Mutating a nanobody against an antibiotic biosynthesis monooxygenase

The target is the antibiotic biosynthesis monooxygenase of Wenzhouxiangella sp. XN24.

Target sequence: MFGLLGKIIALHGKREALARVLIDGVGGMPGCLSYIVAYDLQDEDALWVTEVWENKESHEASLSVPSVQDAISEGRSLIWTFGERFETTPVGGTVSARLRKAIRKDGPGETAVPMFTPR

Starting nanobody, numbered sequentially along the chain: QVQLVESGGGLVRPGGSLRLSCAASGSVGSIDWMGWYRQAPGKQRELVARILYSGITAYADSVKGRFTISRDNAKNAVYLQMNSLKPEDTAVYYCNAITNFLLIEEYWGQGTQVTVSS

Predicted structure:
């Protein structure tokens, strides 16, 4: 497994739009096991992305998907700069069924992905 | 490997102009994002301007209207036109490039000194 943790600084006032683009555009890619976007509590322009992939190759392969390229290209225009970034080797963990229920609540029916669509 | 080579720094009087250049060399594909950072003594490095492969730009508020970033995608080069320079623009200016947005493979130049002084 391959993990990433990164901080992104949005253009002022654009953090919510950036979060939506990242969640909608990257979550649910083949080999993506987890994709969580969270707001930084100290900096109103900053967000954090926590990712888990089956392997580094599946993360790299997602860059070639046209719909991903389109979504990320939109997101790039909302970014001011990048903060800290860490690569990790995930060794285990669990995901609560409560998180999956929160994601499903707004859909007309059940979807397999993305699991972490914000409300 | 990617290497960034900066040029164009120097000493200039207040109100003057300089043009910084940075070219990427080595084994690279498309560079998604290029930018200029600066660091004054005792301060944190800060982004001054950045430009996407598509040509979309953004600037720090302190330089808006005075600085213009541009790029030549065929040459993998980025430029910073700095007009109406002020003493507070004095810093080491660093070129930065990201070759892969999702992997965030980041490269830095060695820096070029800009000094604005009478």

All structures and binding outcomes here are computed predictions, untested by experiment.

Problem: The starting nanobody is the first baseline, or best design so far. Its CDR3 residue Leu103 rests against the target's His59 and Leu63 and makes a backbone hydrogen bond to target Arg85. Suppose a variant has arginine in place of Leu103. Is that a predicted upgrade for binding?

Solution: Yes, an upgrade, and it becomes the baseline. Arg103 keeps only the Leu63 contact but adds a salt bridge to target Glu60. Its long chain probably preserves some packing while delivering a complementary charge.

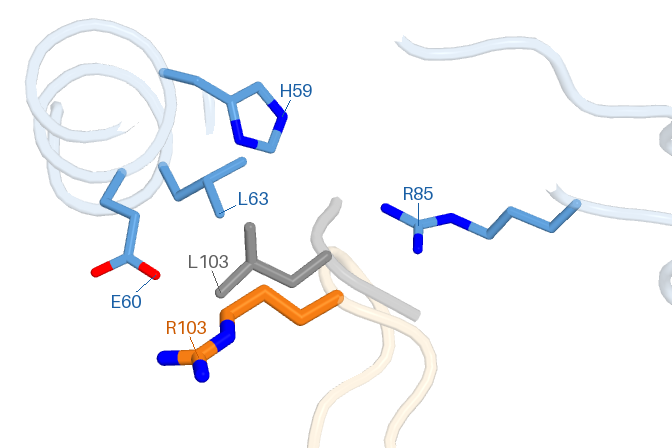
Arginine (new side chain, orange) in place of Leu103 (old, gray), with target His59, Glu60, Leu63 and Arg85 (blue). The close-ups each come from a single predicted structure, whose polar contacts are dashed; the description keeps to bonds found in a majority of the models.

Problem: The binder's Arg50, in CDR2, hydrogen-bonds to the backbone of target Ile79. How should tryptophan in place of Arg50 rank against the baseline in predicted binding?

Solution: Below the baseline. No reliable binding arrangement emerges, so the cause is uncertain, but a rigid ring may be unable to reproduce arginine's hydrogen bond.

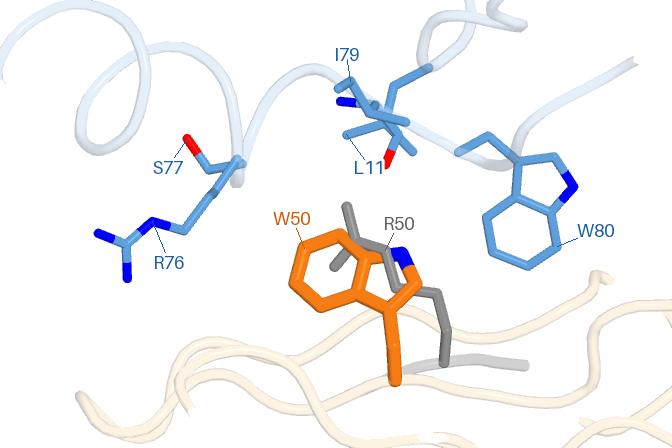
Tryptophan in place of Arg50, with target Leu11, Arg76, Ser77, Ile79 and Trp80.

Problem: The binder's Leu52 (CDR2) touches target Arg76 and Ser77, and its Phe101 (CDR3) touches target Ile72, Arg76, Ile79 and Phe82. Would arginine in place of Leu52 plus valine in place of Phe101 be a gain or a loss?

Solution: A large predicted loss, with no dependable model of the complex. Arginine might repel target Arg76 and valine might be too short, but their effects cannot be separated.

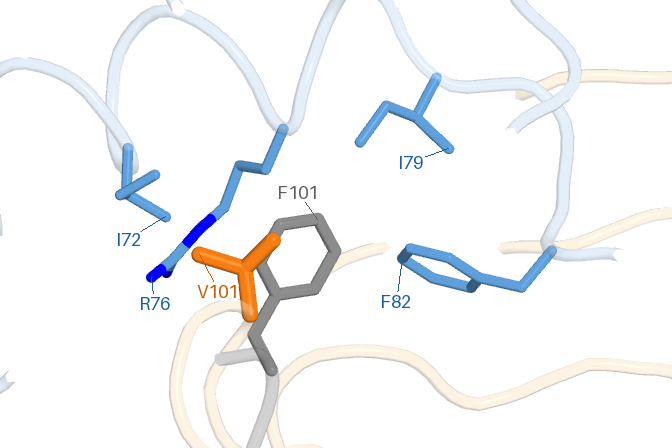
Valine in place of Phe101, overlaid on the baseline pose, with target Ile72, Arg76, Ile79 and Phe82.

Problem: Suppose the only mutation is methionine in place of Phe101, on that same largely nonpolar target patch. Is that an upgrade?

Solution: Yes, a predicted upgrade, and it is carried forward. Met101 contacts only target Phe82 in this model, so the contacts do not explain the gain. A flexible nonpolar chain may simply fit more easily than a ring.

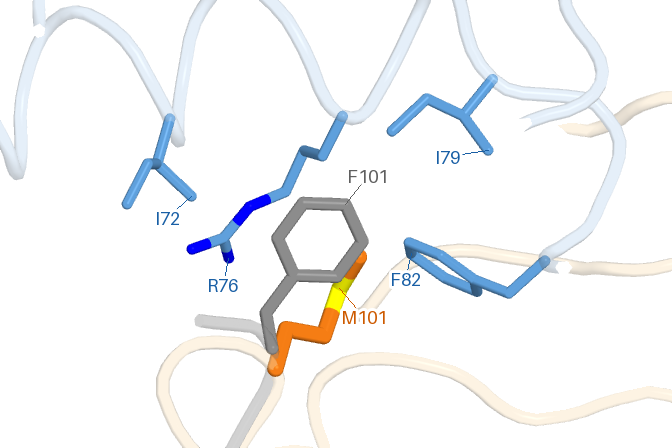
Methionine in place of Phe101, with target Ile72, Arg76, Ile79 and Phe82.

Problem: The binder's Ile56, in CDR2, only grazes target Ser77. Where does proline in place of Ile56 rank in modelled binding?

Solution: About level with the baseline, which stays. Pro56 makes no lasting target contact, and binder Arg103 loses its salt bridge to target Glu60. Position 56 seems peripheral, though the contacts leave unclear why losing that bridge costs so little.

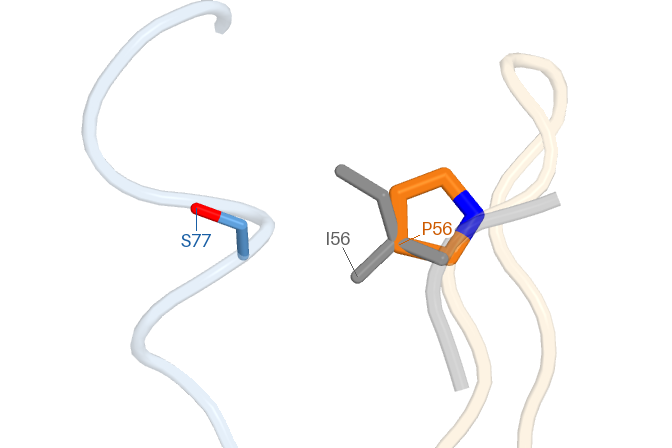
Proline in place of Ile56, with target Ser77.

Problem: Binder Arg50 bonds to the target's Ile79 backbone, while binder Ile56 brushes target Ser77. Would methionine in place of Arg50 with serine in place of Ile56 be a gain or a loss?

Solution: A large predicted loss, and the nanobody cannot be placed with confidence. Methionine's side chain cannot donate arginine's hydrogen bond, a plausible cause, although serine may contribute.

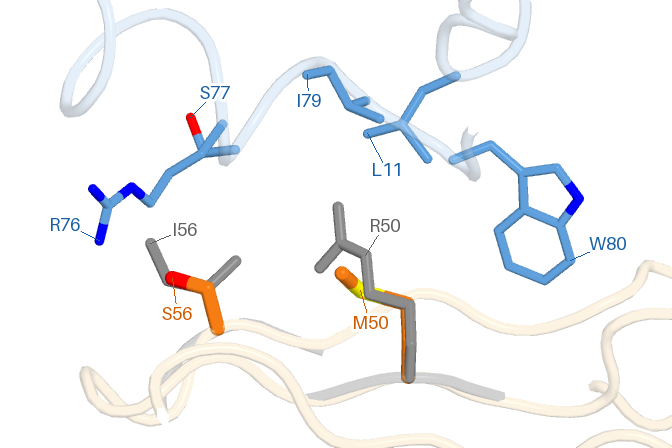
Methionine in place of Arg50 and serine in place of Ile56, overlaid on the baseline pose near target Ser77, Ile79 and Trp80.

Problem: Suppose those same contacts are changed by asparagine in place of Arg50 and glycine in place of Ile56. Is that an upgrade?

Solution: No, a steep predicted downgrade, again without a trustworthy pose. Asparagine can donate hydrogen bonds but probably lacks the reach, and glycine may loosen the loop.

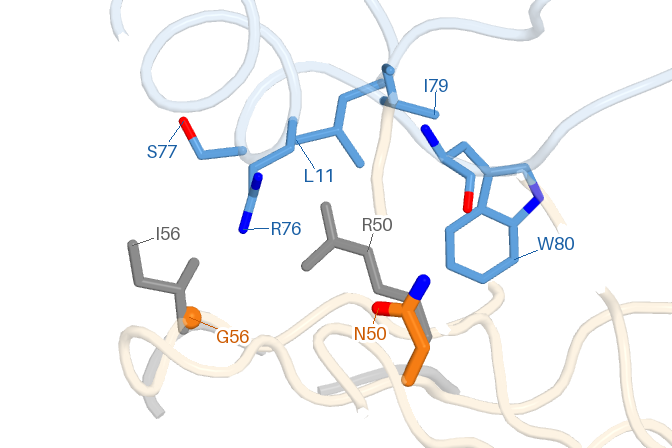
Asparagine in place of Arg50 and glycine in place of Ile56, overlaid on the baseline pose near target Ser77, Ile79 and Trp80.

Problem: The binder's Tyr53, in CDR2, has no consistent contact with the target. How should aspartate in place of Tyr53 rank in predicted binding?

Solution: Above the baseline, which it replaces. Asp53 forms a salt bridge with target Arg76, while binder Asp32 loses its own. The new position may offer a better approach to that positive charge.

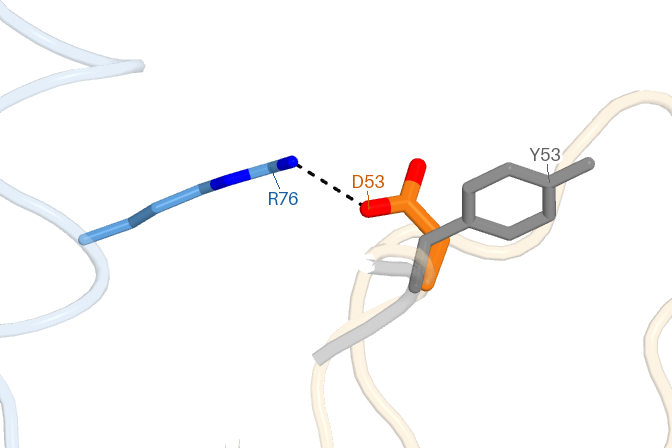
Aspartate in place of Tyr53, with target Arg76.

Problem: The binder's Asp32, in CDR1, now only skims target Arg76. Would glutamate in place of Asp32 be a gain or a loss for computed binding?

Solution: Neither one, so Asp32 stays. Glutamate's contact with target Arg76 is just as marginal, suggesting that extra length with the same charge adds little here.

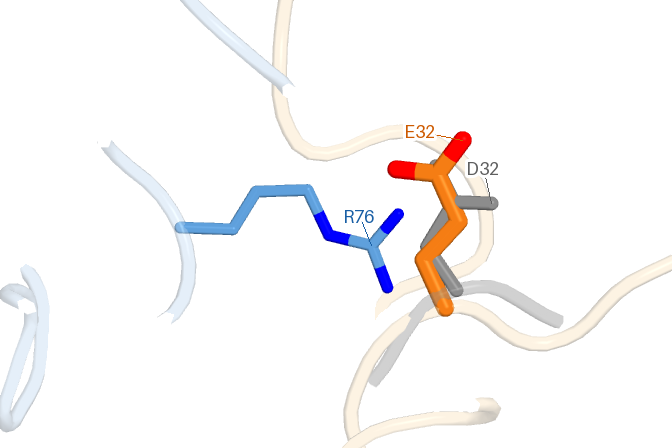
Glutamate in place of Asp32, with target Arg76.

Problem: The binder's Ser54, in CDR2, has no regular target partner. Suppose a variant carries aspartate in place of Ser54. Is that an upgrade?

Solution: No, the prediction is more of a wash, and Ser54 remains. Asp54 does form a salt bridge with target Arg76, but binder Asp53 already pairs with that charge, so another acid may be redundant.

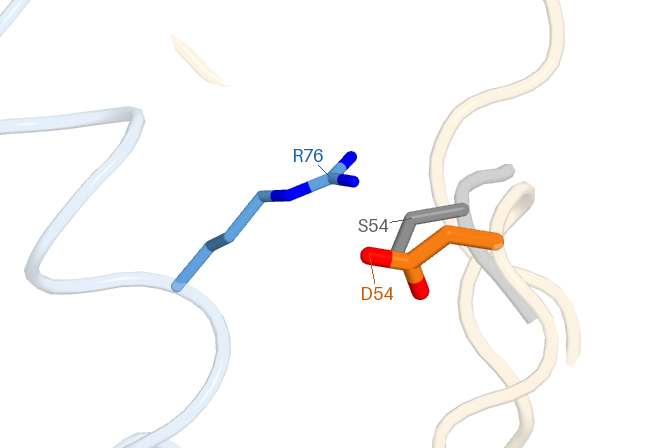
Aspartate in place of Ser54, with target Arg76.

Problem: Binder Asp53 holds a salt bridge to target Arg76. Where does serine in place of Asp53 rank in expected binding?

Solution: Below the baseline. Ser53 has no stable target contact, and binder Asp32 regains its bridge to Arg76. This mirrors the situation with tyrosine and suggests that Asp32 cannot fully substitute for an acid at 53.

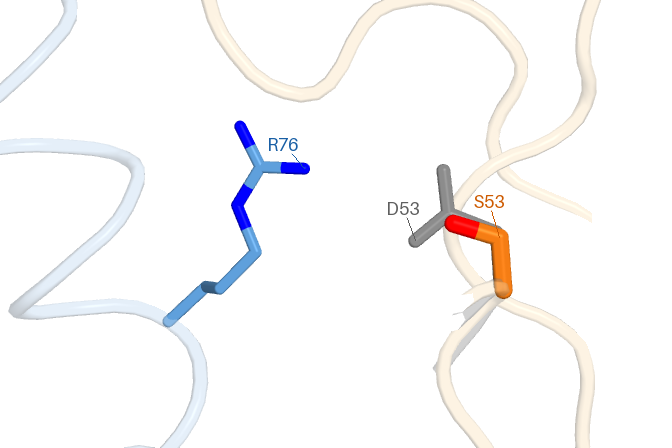
Serine in place of Asp53, with target Arg76.

Problem: Binder Trp33, in CDR1, lightly touches target Trp80, as binder Ile56 does target Ser77. Would methionine in place of Trp33 with aspartate in place of Ile56 be a gain or a loss?

Solution: A predicted gain, and both join the baseline. Met33 lies against target Phe82, Asp56 still only grazes target Ser77, and binder Asp32 recovers its salt bridge to target Arg76. Better nonpolar fit or added negative charge could help, but neither mutation is tested alone.

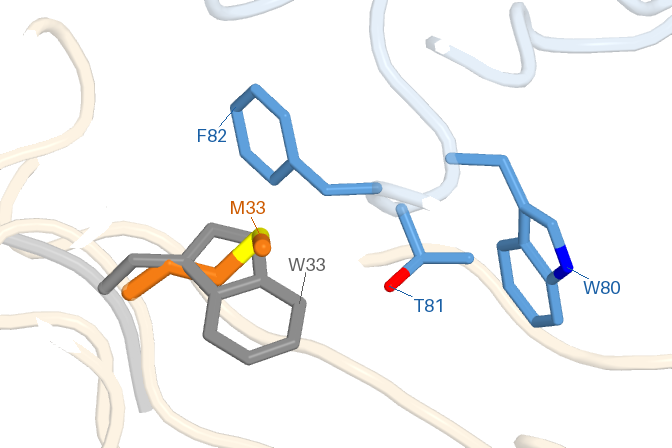
Methionine in place of Trp33 and aspartate in place of Ile56, with target Trp80, Thr81 and Phe82.

Problem: The binder's Ala58, in CDR2, sits against target Trp80. Suppose a variant has tryptophan in place of Ala58. Is that an upgrade?

Solution: No, a severe predicted downgrade, with no convincing placement on the target. A space that suits a methyl group probably cannot hold a double ring.

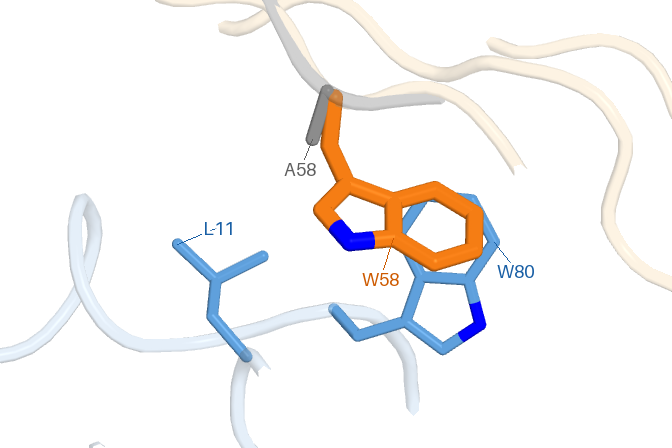
Tryptophan in place of Ala58, overlaid on the baseline pose, with target Leu11 and Trp80.

Problem: In the current baseline, binder Met101 contacts target Arg76, Ile79 and Phe82. How should aspartate in place of Met101 rank in predicted binding?

Solution: Below the baseline. Asp101 keeps no steady hold on the target. Binder Asp32 gains packing against target Arg76, but binder Arg103 loses its bridge to target Glu60. Despite the nearby arginine, this patch appears to prefer a nonpolar chain.

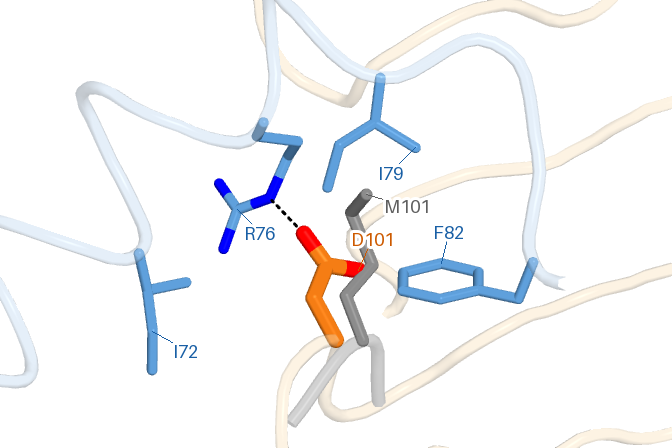
Aspartate in place of Met101, with target Ile72, Arg76, Ile79 and Phe82.

Problem: Binder Asp32 now engages target Arg76 through a salt bridge and a backbone hydrogen bond. Would tyrosine in place of Asp32 be a gain or a loss?

Solution: A predicted loss. Tyr32 hydrogen-bonds to the target's Arg76 backbone and leans on its Arg76 and Phe82. Binder Met101 trades target Phe82 for Ile72, and binder Arg103 leaves target Leu63. The lost charge and disturbed packing probably outweigh the new contacts.

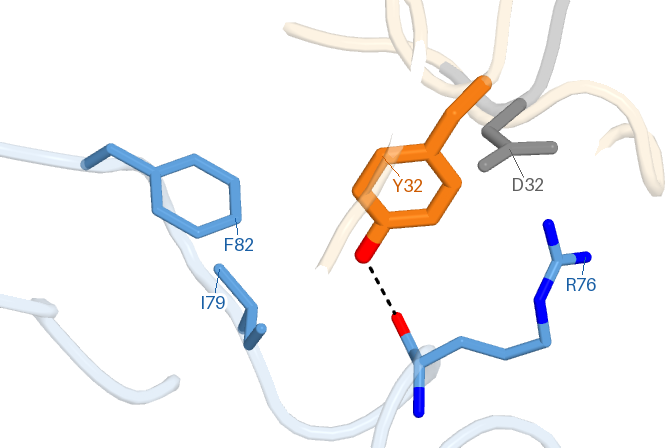
Tyrosine in place of Asp32, with target Arg76, Ile79 and Phe82.

Problem: Binder Leu52 lies across target Arg76 and Ser77. Suppose a variant has proline in place of Leu52. Is that an upgrade?

Solution: No, a large predicted downgrade. Pro52 keeps target Arg76 but loses Ser77, while binder Asp32 adds packing against Arg76. These modest changes hardly explain the drop; proline may also strain the CDR2 backbone.

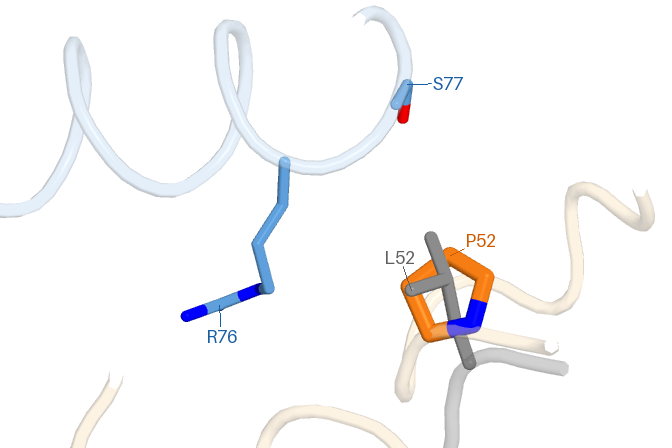
Proline in place of Leu52, with target Arg76 and Ser77.

Problem: Binder Ala58 meets target Trp80 with only a methyl side chain. Where does leucine in place of Ala58 rank in modelled binding?

Solution: Far below the baseline. Leu58 reaches target Leu11 and Trp80, but the nanobody shifts and its Arg50 loses contact with Trp80. Binder Met101 picks up target Ile72 and Gly75, and binder Arg103 gains a backbone hydrogen bond to target Arg85. As with tryptophan, bulk here seems to unseat the binder.

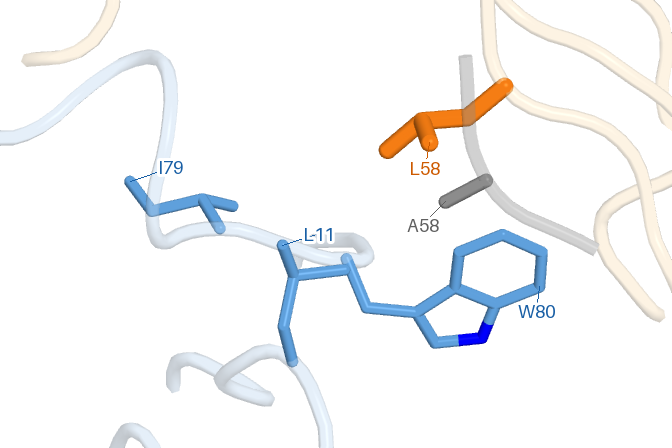
Leucine in place of Ala58, with target Leu11, Ile79 and Trp80.

Problem: Binder Arg50 bonds to the target's Ile79 backbone and rests on its Trp80. Would serine in place of Arg50 be a gain or a loss?

Solution: A large predicted loss, leaving no credible bound arrangement. Serine is probably too short for either contact, and this lone mutation points to arginine itself as important.

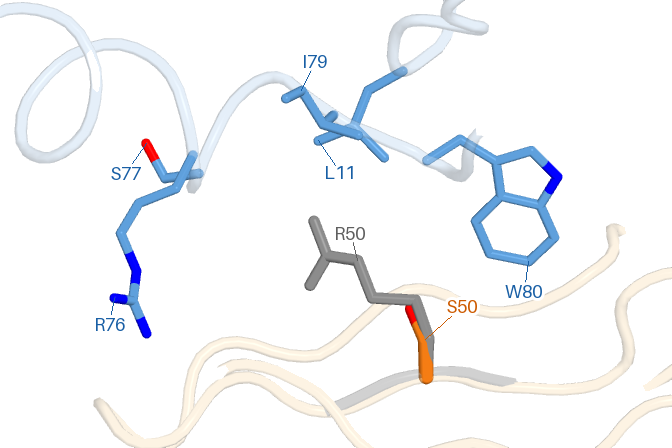
Serine in place of Arg50, overlaid on the baseline pose near target Arg76, Ile79 and Trp80.

Problem: The binder's Ile104, in CDR3, touches target Phe82 and Arg85. Suppose a variant has proline in place of Ile104. Is that an upgrade?

Solution: No, a predicted wash, so Ile104 stays. Pro104 retains both contacts, which may be why it is tolerated. Binder Met33 gains contact with target Thr81, while binder Asp32 loses its bridge to target Arg76.

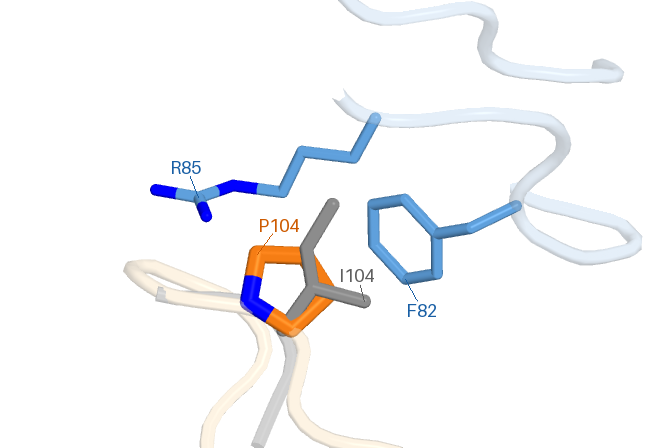
Proline in place of Ile104, with target Phe82 and Arg85.

The best design carries Met33, Asp53, Asp56, Met101 and Arg103. It ranks far above the start in predicted binding, with a confidently modelled interface.

Final sequence: QVQLVESGGGLVRPGGSLRLSCAASGSVGSIDMMGWYRQAPGKQRELVARILDSGDTAYADSVKGRFTISRDNAKNAVYLQMNSLKPEDTAVYYCNAITNMLRIEEYWGQGTQVTVSS

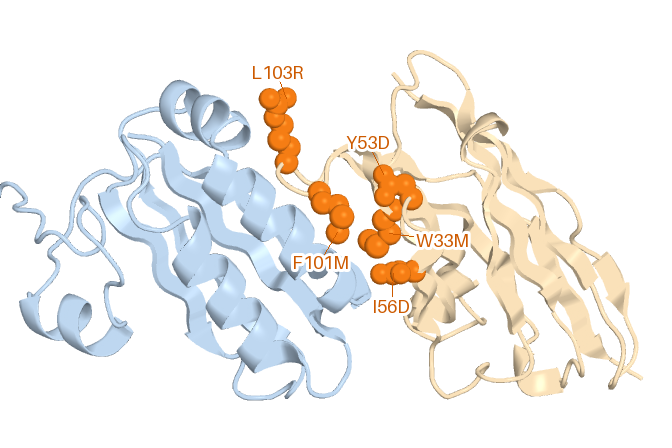
The whole final complex, with the target pale blue, the binder pale orange and side chains that differ from the start as orange spheres.

The predictions favor a binder that fits closely around the target's Ile79 to Phe82. On the binder, that means arginine at 50 to reach the target backbone, a small alanine at 58 against target Trp80, and flexible, nonpolar methionine at 101 against target Phe82. Binder Met33 and Asp56 are supported only as a pair. The binder's Tyr37, Leu47, Ala60, Ile98 and Leu102 also line the interface but are never varied.

The predictions also favor complementary charges: aspartates at binder positions 32 and 53 facing target Arg76, with binder Leu52 packed alongside, and arginine at 103 facing target Glu60. Another acid at binder position 54 adds little, and positions 56 and 104 tolerate proline. The binder mutations they disfavor are replacement of Arg50, bulk at 58, proline at 52, tyrosine at 32, loss of the acid at 53 and aspartate at 101.